The target was an HPt domain-containing protein from unclassified Candidatus Melainabacteria.

Target sequence: MLDENFQEGFEALRGNFALKLQDKLADLISFEKKLEETNYKLEVLQELYQIIHSISGSSGMFGFSEISEAAHKLEEVLKTVIKGNIIIEPKIINQIKMLLSGLKKEMG

Starting nanobody binder, numbered sequentially along the chain: DVQLQASGGGSVQAGGSLRLSCVASQNLPSSVEMGWYRQVPGSQRERVALIVGDRIKYAGSVEGRFTISRDNAKNSIYLQMNNLKPEDSAVYYCRALLSRAYWGQGTQVTVSS

The predicted pose of the binder on its target:
Amino acid sequence: MLDENFQEGFEALRGNFALKLQDKLADLISFEKKLEETNYKLEVLQELYQIIHSISGSSGMFGFSEISEAAHKLEEVLKTVIKGNIIIEPKIINQIKMLLSGLKKEMG
Amino acid sequence: DVQLQASGGGSVQAGGSLRLSCVASQNLPSSVEMGWYRQVPGSQRERVALIVGDRIKYAGSVEGRFTISRDNAKNSIYLQMNNLKPEDSAVYYCRALLSRAYWGQGTQVTVSS
């Protein structure tokens, strides 16, 4: 059983993360511009993957389960594209755009 | 799903005051981050004030003039807006961050010089 001091500490950390979620959303919006400018270049997708992986794990840890799930869905698509070294088709680009849009909506 | 209903907007002259209210459809503990945002047509939505637990933050442009408060018994947050300026004119939205972000519909504030 967690004691009151631990629960207070966790809630403070959760609150700090919640405050930073708007900053993370702004970072994603800025990164989305980089994706468009580079036509979803694999190198840039690898950078996006790192950002999304971090959001997925951190959000899940603090109980932002819908944000974490949305990030995870995008993470899995990015992993597949990167691991397969796949030439990026419009169909894949549209899927990434749709999943990124969904994640941004969850983050608000 | 939580629903948020913002109200209390209206028209006032510069120097006036308004109090906005946001009622949630269910009980939201104080550990749930809530806040007020505003948007002028053609611009991005701007954070005005937020509250989570004992912590409160304000945008610099409203600090000292606006006060956010929370009444958990009424499932509500408020924004007391004093010494209003024409640049405060906007649609004001309340937001709650649970497992994801939820938004209210907004309430118009118009400040005339």
């Amino acid at each position: 059983m967690l004691d009151e001091n631990f629960q207070e500490g966790f809630e403070a950390l959760r609150g700090n993360f919640a405050l930073k979620l708007q900053d993370k959303l702004a970072d994603l919006i800025s990164f989305e511009k980089k994706l468009e400018e580079t036509n979803y270049k694999l190198e840039v997708l690898q950078e996006l993957y790192q950002i999304i992986h971090s959001i997925s794990g951190s959000s899940g840890m603090f109980g932002f389960s819908e944000i974490s799930e949305a990030a995870h869905k995008l993470e899995e698509v990015l992993k597949t594209v990167i691991k397969g070294n796949i030439i990026i088709e419009p169909k894949i680009i549209n899927q990434i755009k749709m999943l990124l849009s969904g994640l941004k909506k969850e983050m608000g | 799903d939580v629903q948020l209903q913002a109200s209390g907007g209206g028209s006032v002259q510069a120097g006036g005051s308004l109090r906005l209210s946001c009622v949630a459809s269910q009980n939201l503990p104080s550990s749930v981050e809530m806040g007020w945002y505003r948007q002028v047509p053609g611009s991005q939505r701007e954070r005005v004030a937020l509250i989570v637990g004992d912590r409160i933050k304000y945008a610099g442009s409203v600090e000292g003039r606006f006060t956010i408060s929370r009444d958990n018994a009424k499932n509500s947050i408020y924004l007391q807006m004093n010494n209003l300026k024409p640049e405060d004119s906007a649609v004001y939205y309340c937001r709650a961050l649970l497992s994801r972000a939820y938004w209210g519909q907004g309430t118009q504030v118009t400040v005339s010089s």

Everything said here about structure and binding came from computed predictions, not measurements.

The short version for the first candidate, which swapped the binder's glutamate 33 to methionine and serine 99 to lysine: likely better binding. In CDR1, Glu33 had touched target Ala18 and hydrogen-bonded to the backbone of Leu19. Met33 lay against both and reached Gln22, plausibly suiting this largely nonpolar patch. In CDR3, Lys99 lost serine's side-chain hydrogen bond to target Glu66 but kept the backbone bonds to Glu66 and Ile67. Both swaps entered the running best, though neither could be credited alone.

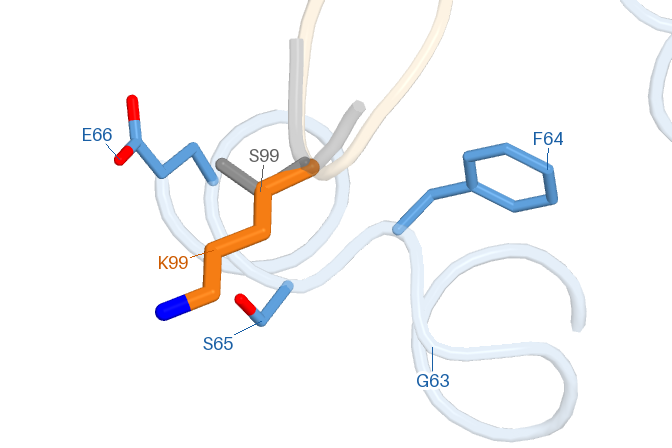
Serine 99 to lysine near target Phe64 and Glu66, with the old side chain gray, the new one orange and the target's residues blue. Each close-up shows one of several predicted models, with close polar atoms joined by dashes; some don't hold up in repeat predictions, and the text doesn't count them.

The candidate with leucine 97 to phenylalanine and lysine 99 to glutamine looked, in the model, like a worse binder than the running best. Leu97 in CDR3 had rested against target Ala18 and Phe64, which Phe97 only grazed. Gln99 lost the backbone bonds, and binder Ser31 lost a hydrogen bond to target Glu11. Either swap could have unseated the loop.

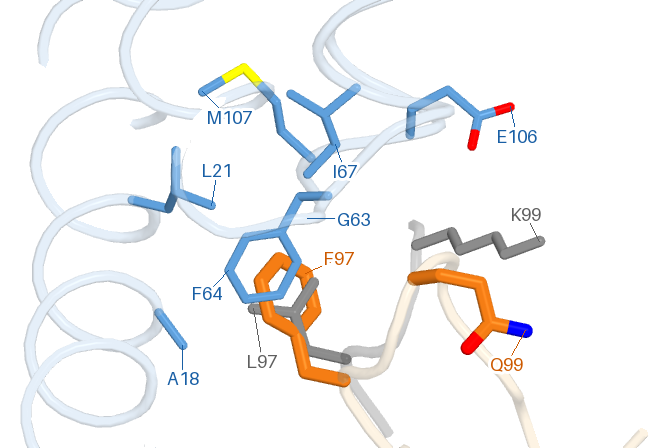
Leucine 97 to phenylalanine and lysine 99 to glutamine, with target Ala18, Phe64 and Ile67.

With leucine 97 to valine, binding was expected to decrease sharply relative to the running best. The binder could no longer be placed reliably. Valine is nonpolar but shorter and branched near the backbone, so it may have fitted poorly between target Ala18 and Phe64.

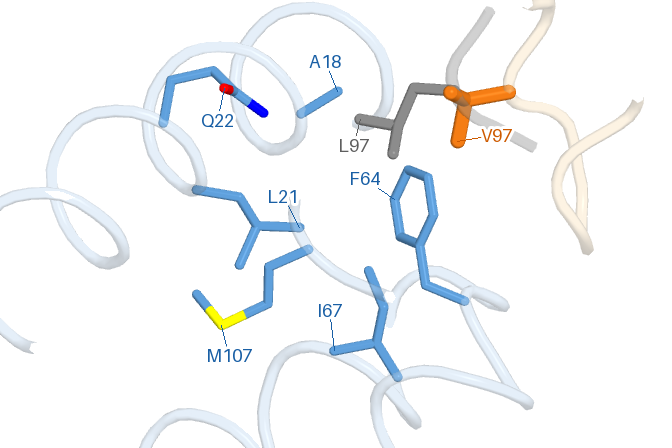
Leucine 97 to valine, with target Ala18, Leu21 and Phe64.

Per the model, binding after leucine 97 to alanine moved downward from the running best. Ala97 lost target Ala18 and only brushed Phe64, and binder Ser31 again lost its bond to target Glu11. A methyl group was probably too small here, though the contacts did not explain why it cost less than valine.

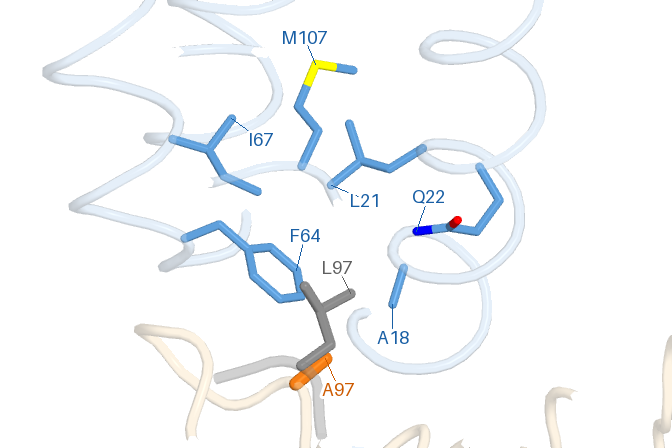
Leucine 97 to alanine, with target Ala18, Leu21 and Phe64.

The candidate carrying lysine 99 to arginine was predicted to bind about as tightly as the running best. Arg99 kept the backbone bonds to target Glu66 and Ile67 and added a salt bridge to Glu66. Such pairs can gain little when they must compete with water, which may have applied here. Lys99 stayed.

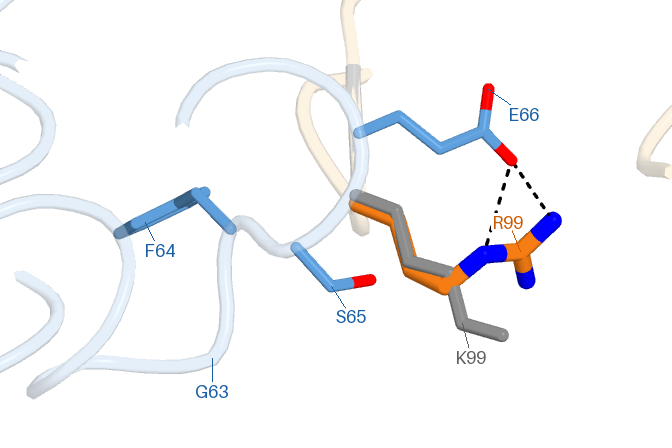
Lysine 99 to arginine, with target Ser65 and Glu66.

The short version for leucine 97 to arginine with lysine 99 to alanine: likely no change. Arg97 gave up target Ala18 but lay along Phe64 and Ile67 and hydrogen-bonded to the Glu106 backbone. Ala99 lost the backbone bonds and made only faint contact. Elsewhere, binder Arg95 gained a bond to the backbone of target Gly108, while binder Ser31 lost its bond to target Glu11. Gains and losses may have cancelled, and neither swap was kept.

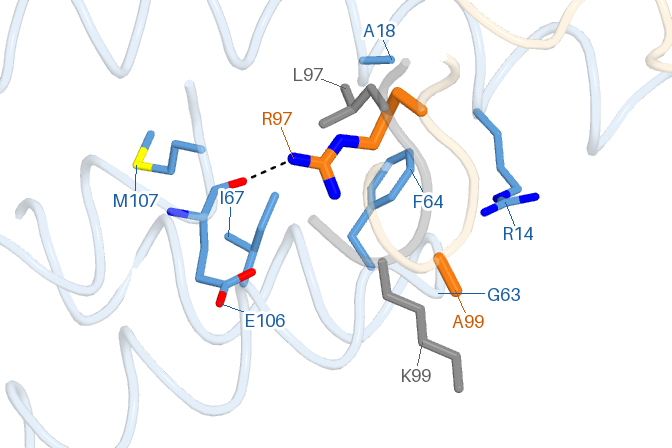
Leucine 97 to arginine and lysine 99 to alanine, with target Phe64, Ile67 and Glu106.

The arginine 95 to tyrosine candidate looked like a better predicted binder than the running best, and replaced it. Arg95 in CDR3 had hydrogen-bonded to target Gln22 and the backbone of Met107, whereas Tyr95 kept only the Gln22 bond. The contacts did not explain the gain, although a neutral, rigid ring may have been cheaper to bury than a flexible, charged chain.

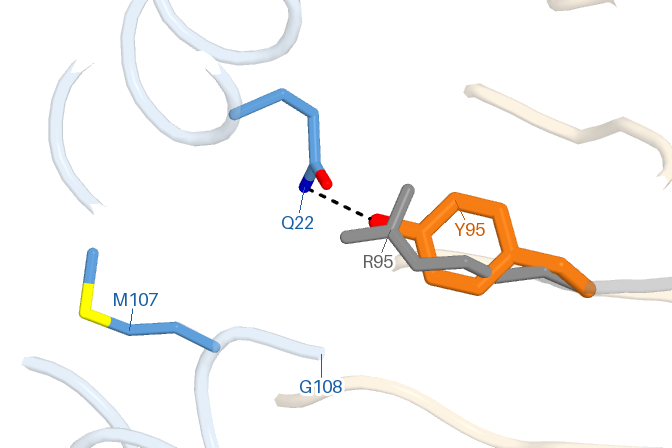
Arginine 95 to tyrosine, with target Gln22, Met107 and Gly108.

Once valine 52 to lysine and tyrosine 95 to threonine were combined, binding was expected to fall far below the running best. No dependable arrangement of the complex emerged. Val52 in CDR2 had covered target Gly15 and Leu19, an unlikely home for a charge, and threonine may have been too short to reach target Gln22. Their effects could not be separated.

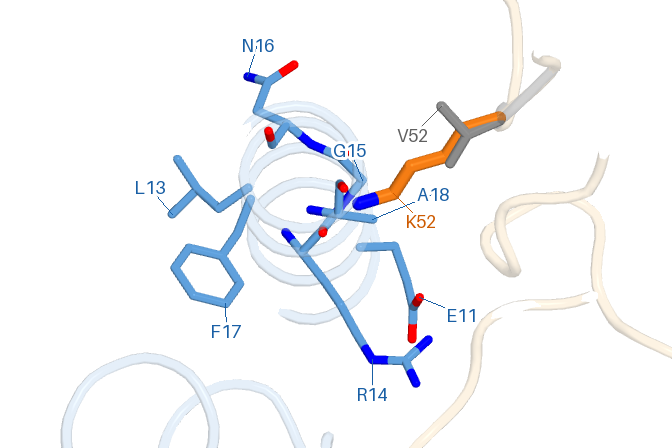
Valine 52 to lysine, laid onto the earlier design's pose, near target Arg14, Gly15 and Asn16.

Per the model, leucine 98 to arginine moved binding downward from the running best. Leu98 in CDR3 had only skimmed target Arg14 and Phe64, and Arg98 kept just the faint Phe64 contact. So small a difference did not explain the result, though repulsion from target Arg14 was a possibility.

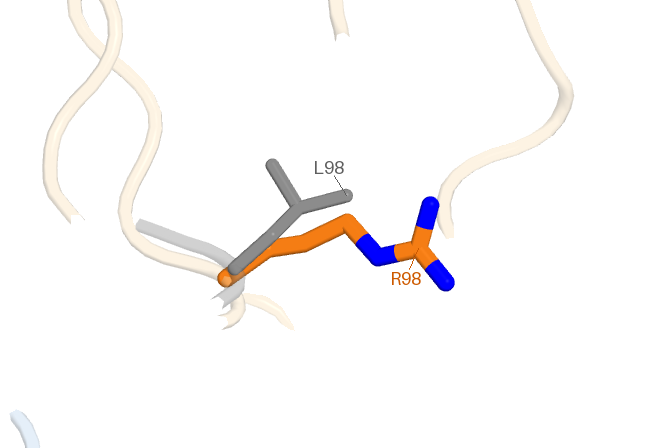
Leucine 98 to arginine, with no target residue close enough to be drawn.

The candidate with leucine 97 to serine was predicted to bind far less tightly than the running best, and its position on the target was uncertain. A small polar side chain presumably could not replace leucine against target Ala18 and Phe64. Every shorter residue tried here had fared worse, while the long arginine had been tolerated alongside another swap.

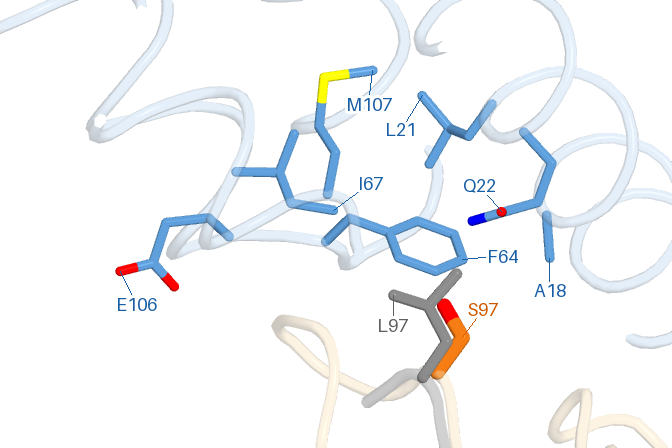
Leucine 97 to serine, with target Ala18, Leu21 and Phe64.

The short version for leucine 50 to glutamate: likely much worse binding. Leu50 in CDR2 had made only glancing contact with target Leu19 and Gln22, yet the swap left no trustworthy model of the complex. Placing a carboxylate beside the nonpolar Leu19 was probably costly.

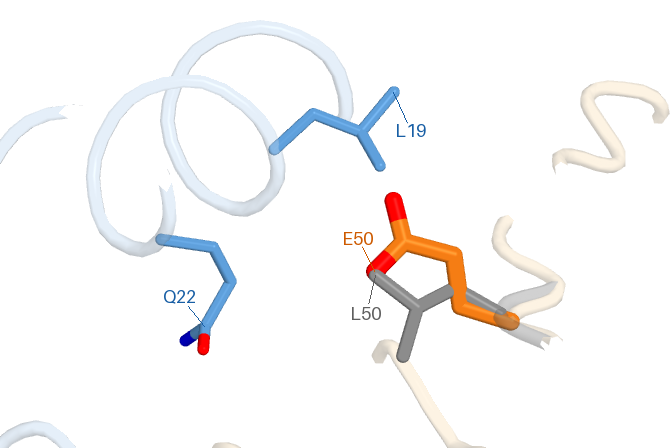
Leucine 50 to glutamate, laid onto the earlier design's pose, with target Leu19 and Gln22.

The candidate pairing leucine 50 to glutamine with valine 52 to tyrosine looked, in the model, like a far worse binder than the running best. It could not be placed with any certainty. Both swaps brought polar groups toward target Leu19, where the old side chains had been nonpolar, but neither could be blamed alone.

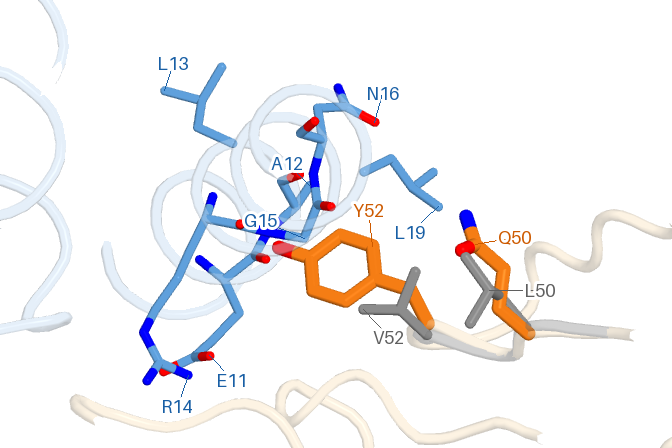
Valine 52 to tyrosine and leucine 50 to glutamine, laid onto the earlier design's pose, with target Gly15, Asn16 and Leu19.

With valine 52 to serine alone, binding was expected to decrease steeply relative to the running best. Again no reliable complex formed in the model. Serine offers little nonpolar surface, which suggested that covering target Gly15 and Leu19 mattered.

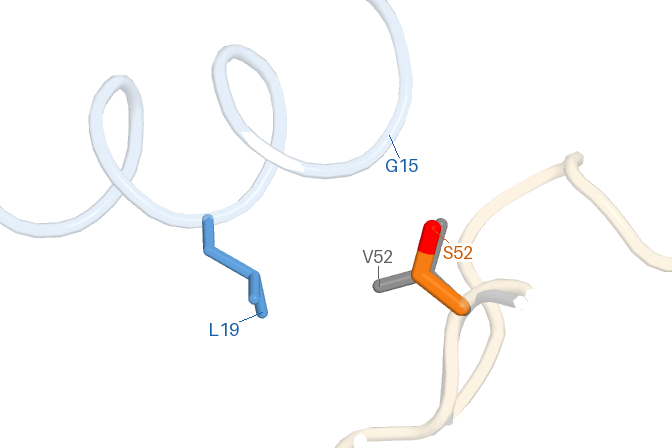
Valine 52 to serine, with target Gly15 and Leu19.

Per the model, binding after valine 52 to tryptophan moved upward, making this the running best. Trp52 met the same target Gly15 and Leu19, probably covering them better with its broad ring. The surrounding contacts also shifted. Binder Tyr37 now met target Gln22, binder Arg47 hydrogen-bonded to the backbone of target Leu19, and binder Leu97 reached target Leu21. In exchange, binder Ser31 left target Glu11 and binder Met33 left target Gln22.

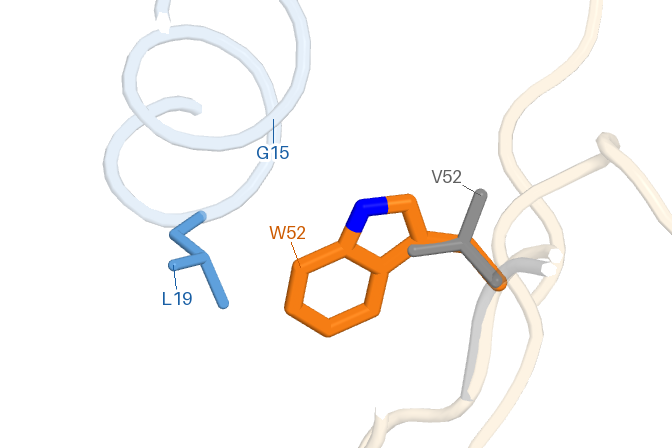
Valine 52 to tryptophan, with the old binder laid onto the new pose, beside target Gly15 and Leu19.

The candidate with leucine 50 to methionine was predicted to bind more tightly than the running best, and was carried forward. Leu50 had just skimmed target Leu19, whereas Met50 settled against it. The longer, flexible chain seemed to close the gap without the polarity of glutamate or glutamine.

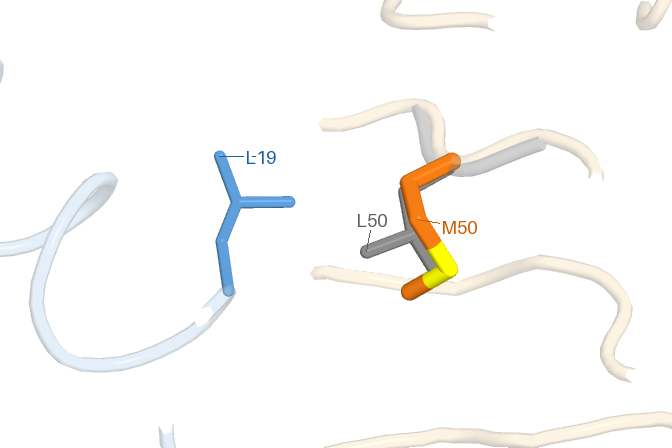
Leucine 50 to methionine, with target Leu19.

The short version for tryptophan 52 to valine with leucine 97 to phenylalanine: likely much worse binding. The complex could not be modelled reliably. The swaps removed Trp52 from target Leu19 and Leu97 from target Ala18, Leu21 and Phe64. Valine had served at 52 earlier, which cast suspicion on Phe97, but phenylalanine was never tried alone.

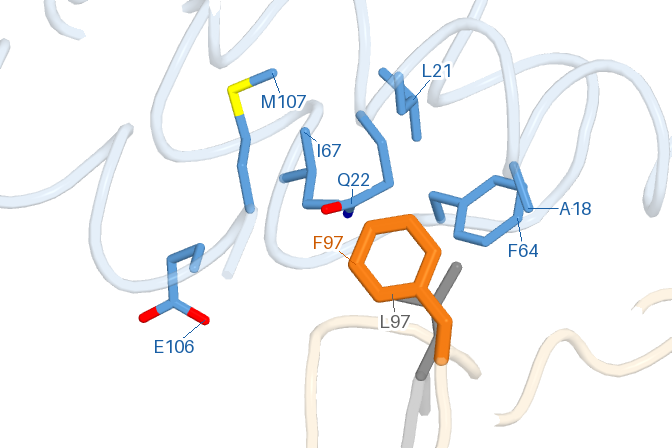
Leucine 97 to phenylalanine, with target Ala18, Leu21 and Phe64.

The best design overall carried Met33, Met50, Trp52, Tyr95 and Lys99. It was predicted to bind far better than the start, with a confidently modelled interface.

Final sequence: DVQLQASGGGSVQAGGSLRLSCVASQNLPSSVMMGWYRQVPGSQRERVAMIWGDRIKYAGSVEGRFTISRDNAKNSIYLQMNNLKPEDSAVYYCYALLKRAYWGQGTQVTVSS

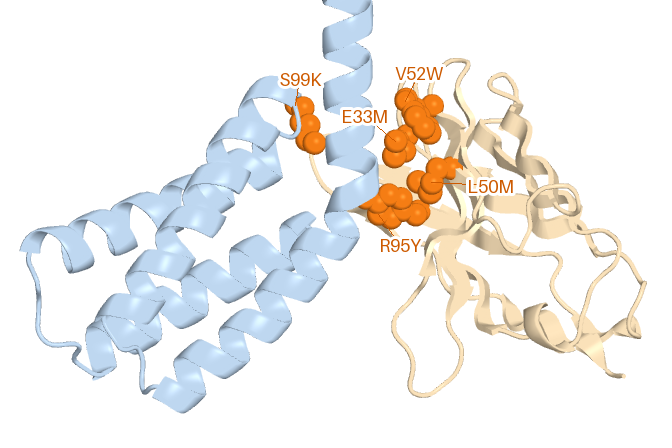
The whole final complex, with the target pale blue, the binder pale orange and the side chains that differ from the start as orange spheres.

The predictions favored, above all, nonpolar cover for the helical patch around target Ala18 and Leu19. Binder Met33, Met50 and Trp52 supplied it, with Arg47 and Lys57 also against Leu19. Leucine suited binder position 97, between target Ala18, Leu21 and Phe64, and tyrosine suited position 95, joining binder Tyr37 and Trp103 around target Gln22.

CDR3 also held the target through backbone hydrogen bonds, from binder Lys99 to target Glu66 and Ile67 and from binder Ala101 to target Glu106. Lysine and arginine served about equally at 99. Binder Arg100 formed a salt bridge with target Glu106, and binder Trp103 bonded to the backbone of target Gly108, though neither was varied.

The predictions argued against glutamate at binder position 50, serine at 52, shorter side chains at 97 and arginine at 98. Glutamine at 50, lysine or tyrosine at 52, threonine at 95, phenylalanine at 97 and glutamine at 99 were also suspect, but appeared only in paired swaps.